Reading a nanobody interface on a GNAT acetyltransferase

The target is a GNAT family acetyltransferase from Lentilactobacillus: MAEVNIRVAEPEDAKDILNLLRQLETESDTFLVDADLSQITAEMEAHQIELINQTRTNFLGVAEYDGQLIGIVTVDEVDQNGEVGIAVLNEFQQNGIATALLDMSIDWAENYSQLTELILSVYVDNIAAVKLYRNFNFEVIATVSAKRAQYQMKRQLKKA

The starting binder is a nanobody: QVQLVESGGGLVQAGGSLRLSCAASGFTSKYARIGWYRQAPGKEREFVAAIRWSDGITYYADSVKGRFTISRDNAKNTVYLQMNSLKPEDTAVYYCAVRRRELPLGLWSDAYWGQGTQVTVSS

Modelled complex:
């Protein structure tokens, strides 16, 4: 049985990351890519990955199975906090992959980043994701009332 | 060319309210984060609040949460900061700022800053 490899993204992953993002958009109405994917080349994204990996504020991690990228975790600096995003392809959900991606991102945030807090937004009706985040000590700090309600959640980072 | 025009600053007594406006032009709102920062004399500029244009998610500094509310009017390309329960410590020049992102999962741009509007809260 092939193993899932949870690792930091590298510039060489850019094409596969873009393919993963396109697939996630077709599978989920809860995943939002904040860009027009039709206009983005692998070379452009590879350069951004290189820059991200030089920061102490942003993180990009991937889950790889049998040569395929199947999940992604991001930490994106928002003025003083790291905003977390996680997505896993439907076929590979319920296998602990989101848990492993989140764990890696928190380890990076606590040991290698300059961040002091992590934040995220999650749909209220995404019960599995809410439970996952609570298990990692995220607490609800607000509910955004919209057509589809979202929790905003936050946790403190334990810095040495 | 991005242009930001702040308005609504002024002098107010402690406990009062003000509403700041930031009219923005020269950018696409889908891929932008628009926010407010403030700088008191002799202090570093600090984050106050931001809104992500694509989905309207808001962010607040702990010092203003519960007292300040950021909102937007997409039709006017304008962001508002409603400041309630004002304290002397809120006295500062308030700046509107826009950051853009053109690539998925990429870094946000450096901020494009407005000229600022003075808010003075007397005790």
């Amino acid at each position: 049985m092939a193993e899932v490899n949870i690792r930091v993204a590298e510039p060489e992953d850019a094409k596969d990351i873009l393919n993963l993002l396109r697939q996630l958009e077709t599978e989920s109405d809860t995943f939002l890519v904040d860009a027009d994917l039709s206009q983005i080349t692998a070379e452009m994204e590879a350069h951004q990955i290189e820059l991200i990996n030089q920061t102490r504020t942003n993180f990009l991690g991937v889950a790889e199975y049998d040569g395929q990228l199947i999940g992604i975790v991001t930490v994106d600096e928002v003025d003083q906090n790291g905003e977390v995003g996680i997505a896993v392809l439907n076929e590979f959900q319920q296998n602990g992959i989101a848990t492993a991606l989140l764990d890696m991102s928190i380890d990076w945030a606590e040991n290698y980043s300059q961040l002091t807090e992590l934040i995220l937004s999650v749909y209220v009706d995404n019960i599995a994701a809410v439970k996952l985040y609570r298990n990692f000590n995220f607490e609800v700090i607000a509910t955004v009332s919209a057509k589809r309600a979202q929790y905003q959640m936050k946790r403190q980072l334990k810095k040495a | 060319q991005v242009q930001l025009v702040e308005s609504g600053g002024g002098l107010v007594q402690a406990g009062g309210s003000l509403r700041l406006s930031c009219a923005a032009s020269g950018f696409t709102s889908k891929y932008a984060r628009i926010g407010w920062y403030r700088q008191a004399p002799g202090k570093e500029r600090e984050f106050v609040a931001a809104i992500r244009w694509s989905d309207g998610i808001t962010y607040y500094a702990d010092s203003v949460k519960g007292r300040f509310t950021i909102s937007r009017d997409n039709a006017k390309n304008t962001v508002y900061l409603q400041m309630n329960s004002l304290k002397p410590e809120d006295t500062a020049v308030y700046y509107c700022a826009v950051r853009r992102r053109e690539l998925p999962l990429g870094l946000w741009s450096d901020a494009y800053w407005g000229q600022g509007t003075q808010v003075t809260v007397s005790s």

The target site combines a largely hydrophobic helical patch (Leu21, Ile40, Met44, Ile52) with acidic loop and strand residues (Asp34, Asp76, Asp79, Glu83). The binder meets it mainly through CDR1 (around position 31), CDR2 (around 55) and CDR3 (around 104), numbered sequentially rather than by an antibody scheme.

All structures and changes in binding here are predictions, not measurements. Each candidate is made from and compared with the reference, the best design so far.

Problem. In the starting binder, Ile57 grazes target Ser121, Glu102 grazes target Ala35 and Ile40, and Leu103 rests against target Ile40, Met44 and Gln48. What do I57M, E102F and L103I do?

Solution. Predicted affinity increases, and this candidate becomes the reference. Met57 settles against target Ser121, Val144 and Gln150, Ile103 meets target Met44, Glu45 and Gln48, and Phe102 stays peripheral. Closer strand packing and less negative charge near an acidic site may both help.

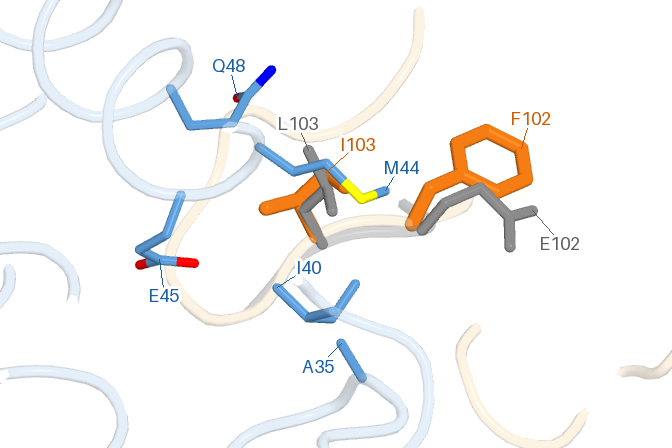
L103I and E102F, with old side chains gray, new ones orange, and target Ala35, Ile40, Met44, Glu45 and Gln48 blue. Here and below, any dashes link polar atoms that lie close in one sampled model; the description keeps to bonds found in a majority of the models.

Problem. Binder Arg33 and Tyr59 both bond to target Glu83, while Phe102 brushes target Ala35. How do R33P, Y59K and F102I fare?

Solution. Predicted affinity decreases sharply, and the binder cannot be placed reliably. Proline removes a charge and may distort CDR1, though the edits cannot be separated.

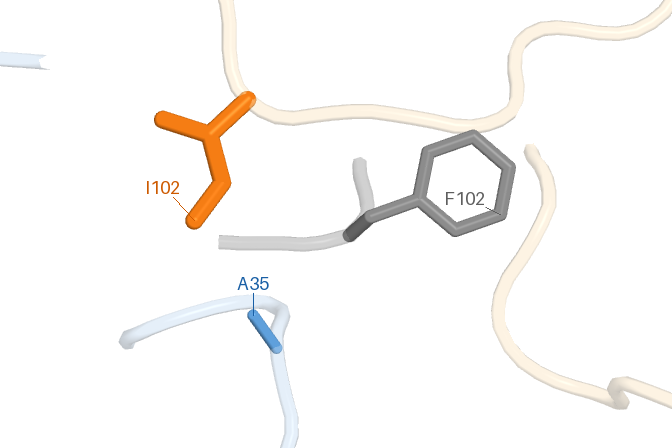
F102I near target Ala35, overlaid on the reference pose.

Problem. Consider G56S, Y59L and L105G. Binder Gly56 skims target Val144, Tyr59 bonds to target Glu83, and Leu105 nestles among target Leu21, Leu60, Ile72 and Thr74. What follows?

Solution. There is a large decrease in predicted affinity, with no dependable pose. Leucine cannot supply tyrosine's hydrogen bond, and glycine probably leaves a hydrophobic pocket empty.

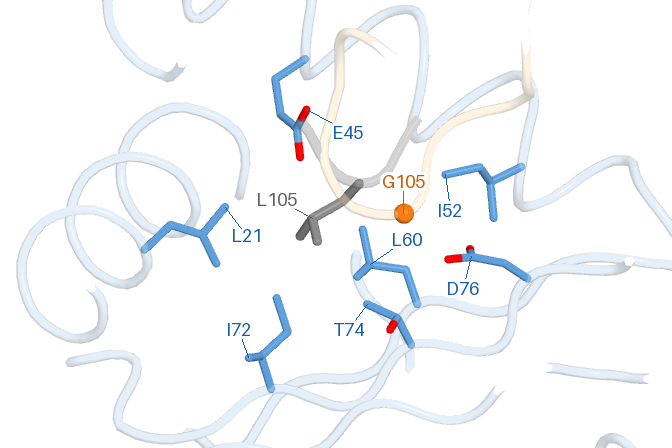
L105G among target Leu21, Leu60, Ile72 and Thr74.

Problem. Binder Met57 lies on target Val144, Leu105 occupies its pocket, and Ala111 has no lasting partner. What about M57I, L105V and A111P?

Solution. Predicted affinity decreases. Ile57 keeps the same partners, while Val105 trades target Thr74 for Glu45, and hydrogen bonds to target Val33 and Asp34 disappear. A shorter side chain or a new proline may reseat CDR3.

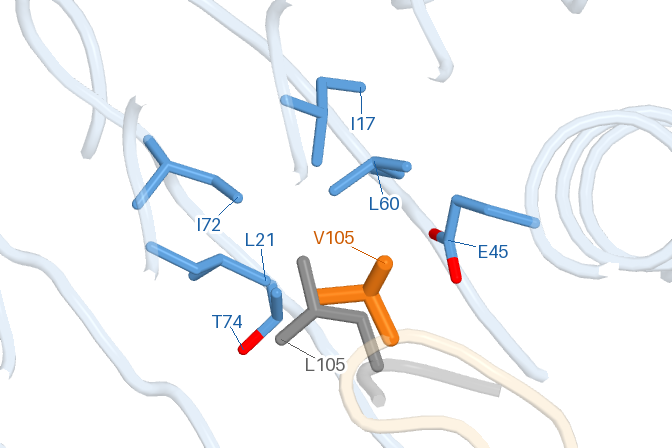
L105V with target Leu21, Glu45, Leu60 and Thr74.

Problem. Binder Thr58 bonds through its backbone to target Gln152, Arg101 engages target Val33, Asp34, Ala35 and Asp76, and Gly106 grazes target Gln48. What comes of T58H, R101K and G106T?

Solution. The candidate's predicted affinity decreases. His58 keeps the backbone bond and Thr106 leans on target Gln48, but Lys101 retains only the salt bridge to target Asp76. The added packing may not repay the lost loop contacts.

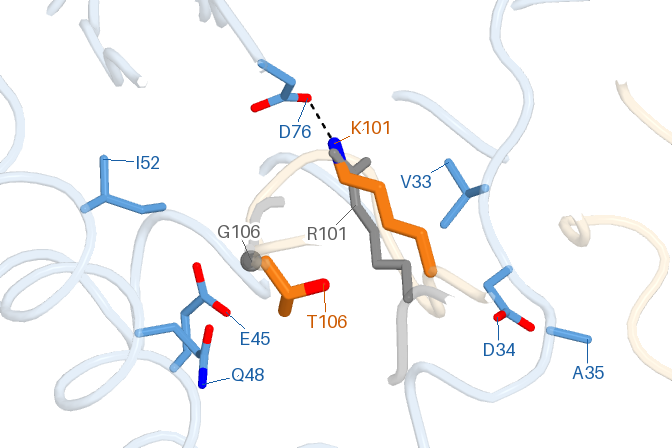
R101K and G106T with target Asp34, Gln48 and Asp76.

Problem. Binder Asp55 bonds to target Gln150, Tyr59 to target Glu83, and Leu107 touches target Gln48, Ile52, Thr55 and Asn58. How do D55N, Y59T and L107M compare?

Solution. They decrease predicted affinity. Asn55 keeps its neighbours, but Thr59 hardly reaches target Glu83 and Met107 holds only target Thr55. Looser contact in both places is a likely cause.

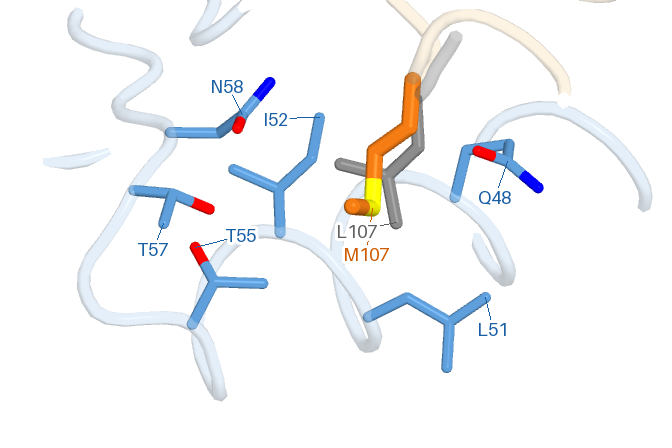
L107M beside target Gln48, Ile52, Thr55 and Asn58.

Problem. Binder Asp55 also touches target Leu32, Arg101 pairs with target Asp76, and Leu107 lies against target Ile52. What happens with D55N, R101M and L107W?

Solution. Predicted affinity decreases steeply, leaving the pose uncertain. Methionine cannot form the salt bridge, and tryptophan may crowd the helix.

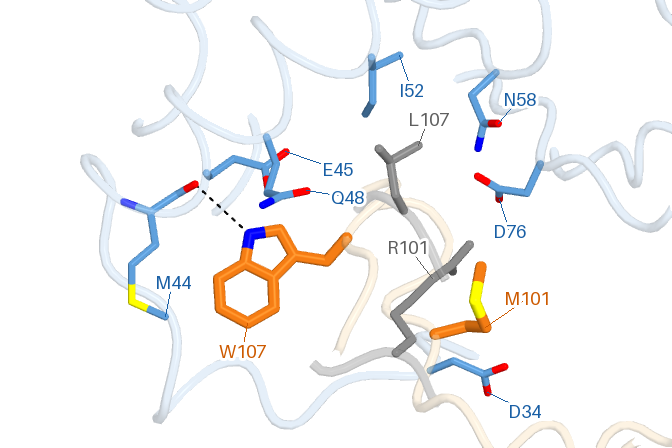
L107W and R101M with target Asp34, Ile52, Asn58 and Asp76.

Problem. Binder Tyr31 covers target Asp34, Ala35 and Asp36, Ser54 bonds to target Asp34, and Leu105 sits in its pocket. Where do Y31Q, S54P and L105I lead?

Solution. Predicted affinity decreases greatly. The binder shifts, none of the new residues holds a steady contact, and CDR2 loses packing. Disturbing both contacts with the target Asp34 loop may contribute.

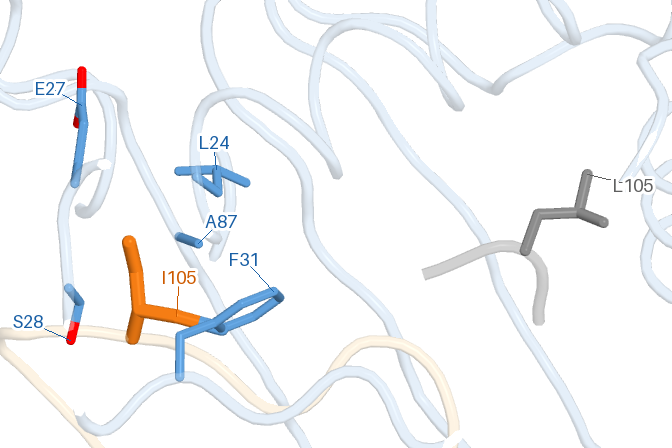
L105I near target Leu24, Glu27 and Phe31, with the reference overlaid on the candidate's pose.

Problem. Binder Tyr31 covers that same loop, Phe102 brushes target Ile40, and Leu105 contacts target Leu21, Leu60 and Ile72. What do Y31W, F102A and L105R bring?

Solution. The result is a decrease in predicted affinity. Trp31 gains a bond to the backbone of target Val33, and Arg105 pairs with target Asp76 but leaves those hydrophobic partners. New polar bonds apparently need not compensate for lost packing.

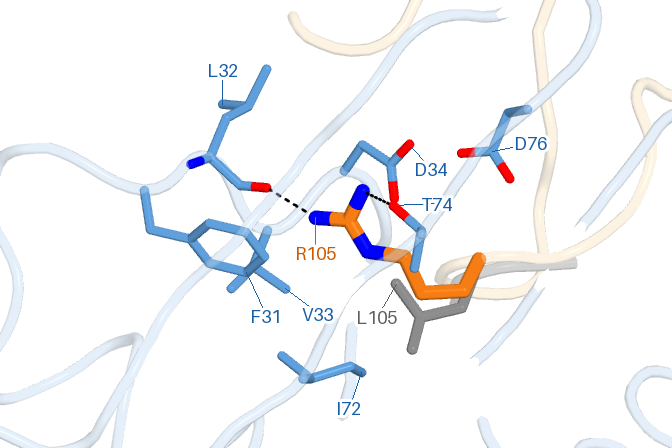
L105R with target Phe31, Leu32, Thr74 and Asp76.

Problem. Binder Arg52 pairs with target Glu83, Arg101 with target Asp76, and Gly106 skims target Gln48. What is the effect of R52G, R101K and G106W?

Solution. Predicted affinity decreases. Trp106 gains packing on target Ile40, Met44 and Gln48, and Lys101 keeps its salt bridge, but Gly52 has no stable partner. That lost charge pair may outweigh the gains.

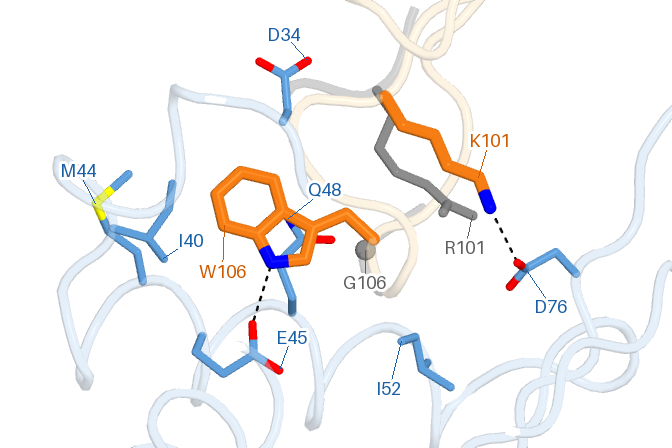
G106W and R101K with target Ile40, Met44, Gln48 and Asp76.

Problem. Take R52Y, L107W and W108S, whose original residues contact target Glu83, Ile52 and Asp34, respectively. Which way does the prediction move?

Solution. A large decrease in predicted affinity follows, without a trustworthy pose. Losing a positive charge while rearranging CDR3's bulk is a plausible cause.

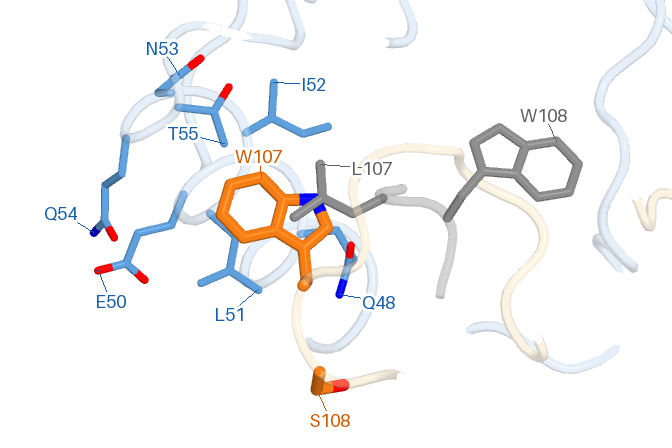
L107W and W108S near target Gln48, Leu51 and Ile52, overlaid on the reference pose.

Problem. Binder Tyr31 rests on the target Asp34 loop, Thr58 bonds to target Gln152, and Phe102 grazes target Ala35. How about Y31K, T58D and F102P?

Solution. Predicted affinity decreases markedly, and no clear placement emerges. Lost aromatic packing, added negative charge and a constrained CDR3 could each matter.

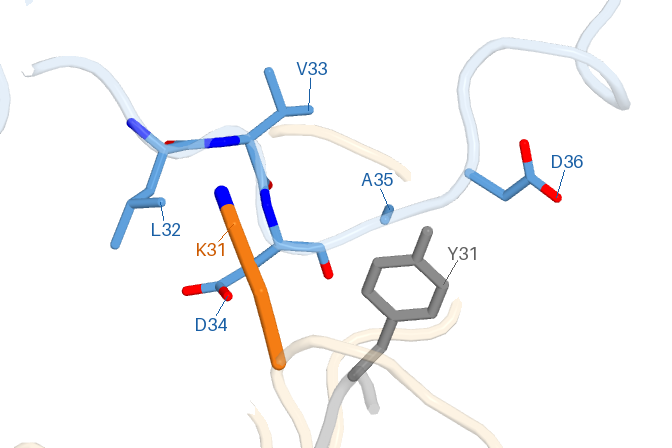
Y31K beside target Asp34, Ala35 and Asp36, overlaid on the reference pose.

Problem. Binder Tyr59 and Arg101 engage target Glu83 and Asp76, while Pro104 fits against target Val33, Ala35, Leu37 and Ile40. What do Y59T, R101H and P104L change?

Solution. They greatly decrease predicted affinity, and the pose is unresolved. Short threonine and mostly neutral histidine probably serve the acids poorly, while leucine may reshape the loop.

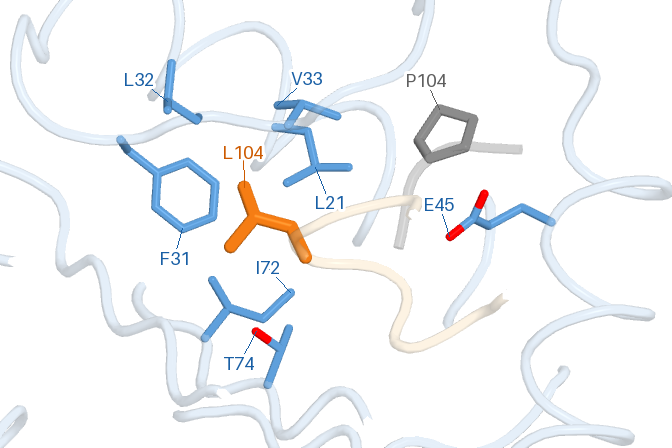
P104L near target Leu21, Phe31 and Val33, overlaid on the reference pose.

Problem. Binder Ser54 bonds to target Asp34, Arg101 spans that loop and target Asp76, and Leu105 contacts target Leu21, Leu60, Ile72 and Thr74. What follows from S54A, R101K and L105Y?

Solution. Predicted affinity increases, so all three edits enter the reference. Tyr105 lies against target Ile52, Leu60 and Thr74 and hydrogen-bonds to target Glu45. Binder Gly106 gains backbone bonds to target Asn58 and Asp76, Lys101 keeps its salt bridge, and Ala54 loses contact. Tyrosine may help by adding a polar bond while still packing, although no candidate isolates it.

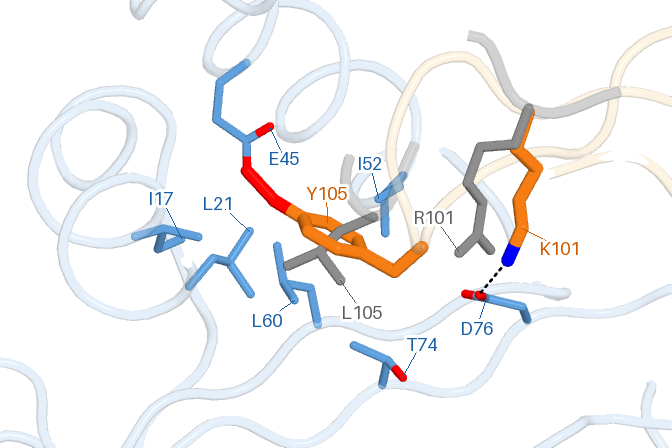
L105Y and R101K with target Glu45, Ile52, Leu60, Thr74 and Asp76.

Problem. Binder Arg99 now grazes target Asp79, Tyr105 bonds to target Glu45, and Leu107 meets target Leu51, Thr55 and Asn58. How do R99M, Y105F and L107Y fare?

Solution. Predicted affinity decreases heavily, with no reliable structure to inspect. The missing hydroxyl, lost charge and larger residue at 107 are all possible causes.

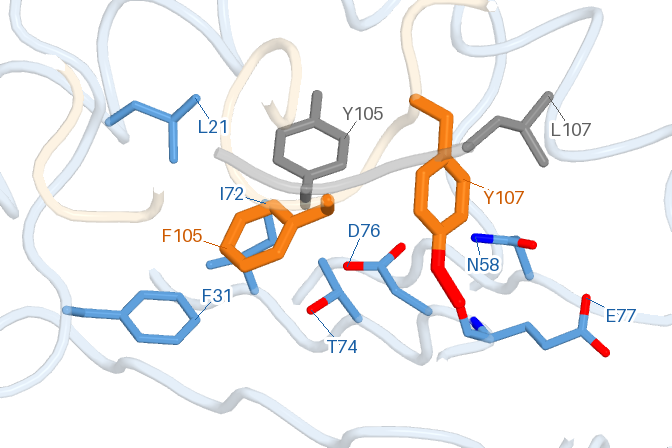
Y105F and L107Y with target Leu21, Asn58, Thr74 and Asp76.

Problem. Binder Ser29 has no lasting partner, Lys101 pairs with target Asp76, and Ile103 touches target Ile40 and Gln48. What about S29F, K101R and I103F?

Solution. An increase in predicted affinity makes this the reference. Phe103 spreads over target Ile40, Met44, Glu45 and Gln48, and binder Phe102 and Pro104 gain packing. Arg101 keeps the salt bridge. Broader helix coverage is a likely reason, while the contacts suggest no role for binder Phe29.

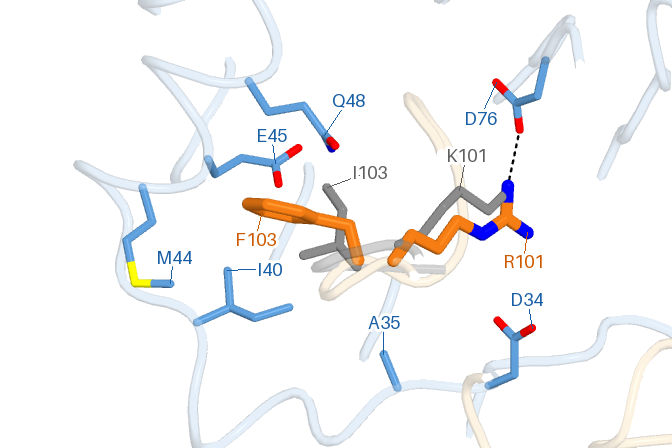
I103F and K101R with target Ile40, Met44, Glu45, Gln48 and Asp76.

Problem. Binder Arg52 and Tyr59 both bond to target Glu83, and Asp55 leans on target Leu32. What results from R52G, D55E and Y59N?

Solution. Predicted affinity decreases sharply, and the binder's position is uncertain. Target Glu83 probably loses both partners.

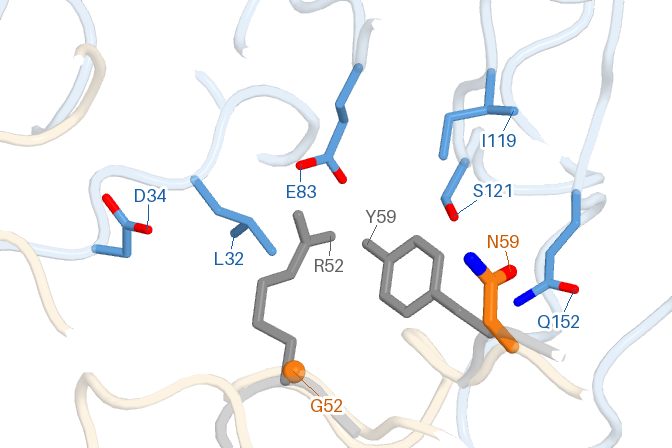
Y59N and R52G with target Glu83, Ile119 and Ser121.

The best design is the reference reached with S29F, K101R and I103F: QVQLVESGGGLVQAGGSLRLSCAASGFTFKYARIGWYRQAPGKEREFVAAIRWADGMTYYADSVKGRFTISRDNAKNTVYLQMNSLKPEDTAVYYCAVRRRFFPYGLWSDAYWGQGTQVTVSS

It differs from the start by S29F, S54A, I57M, E102F, L103F and L105Y. Its predicted affinity is far higher, and its interface is modelled with confidence.

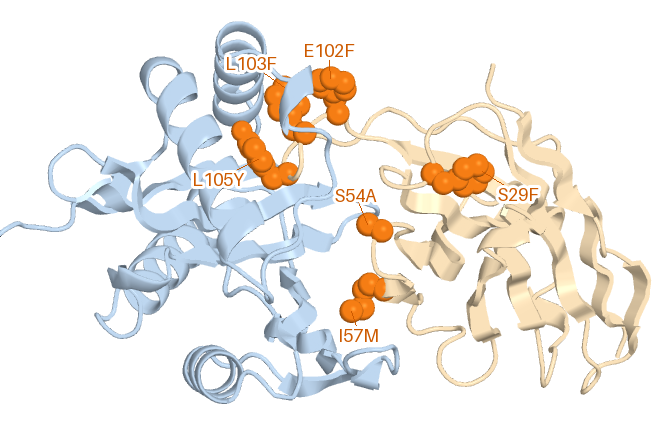
The final complex, with the target pale blue, the binder pale orange, and side chains that differ from the start as orange spheres.

The predictions favor a binder whose CDR3 covers the helical patch with rings: phenylalanines at 102 and 103, proline at 104, and a tyrosine at 105 that both packs and bonds to target Glu45. Glycine at 106 and leucine at 107 complete that surface, while flexible Met57 lies along the target's strands.

They also favor partners for the acids: binder Arg52 and Tyr59 for target Glu83, arginine or lysine at 101 for target Asp76, and binder Arg33, Tyr37 and Arg99 for target Asp79. Because edits come in groups, individual blame is tentative, but the predictions argue against replacing binder Tyr31, Arg52, Tyr59 or Leu107, neutralizing 101, enlarging 106, or putting a small or charged side chain at 105.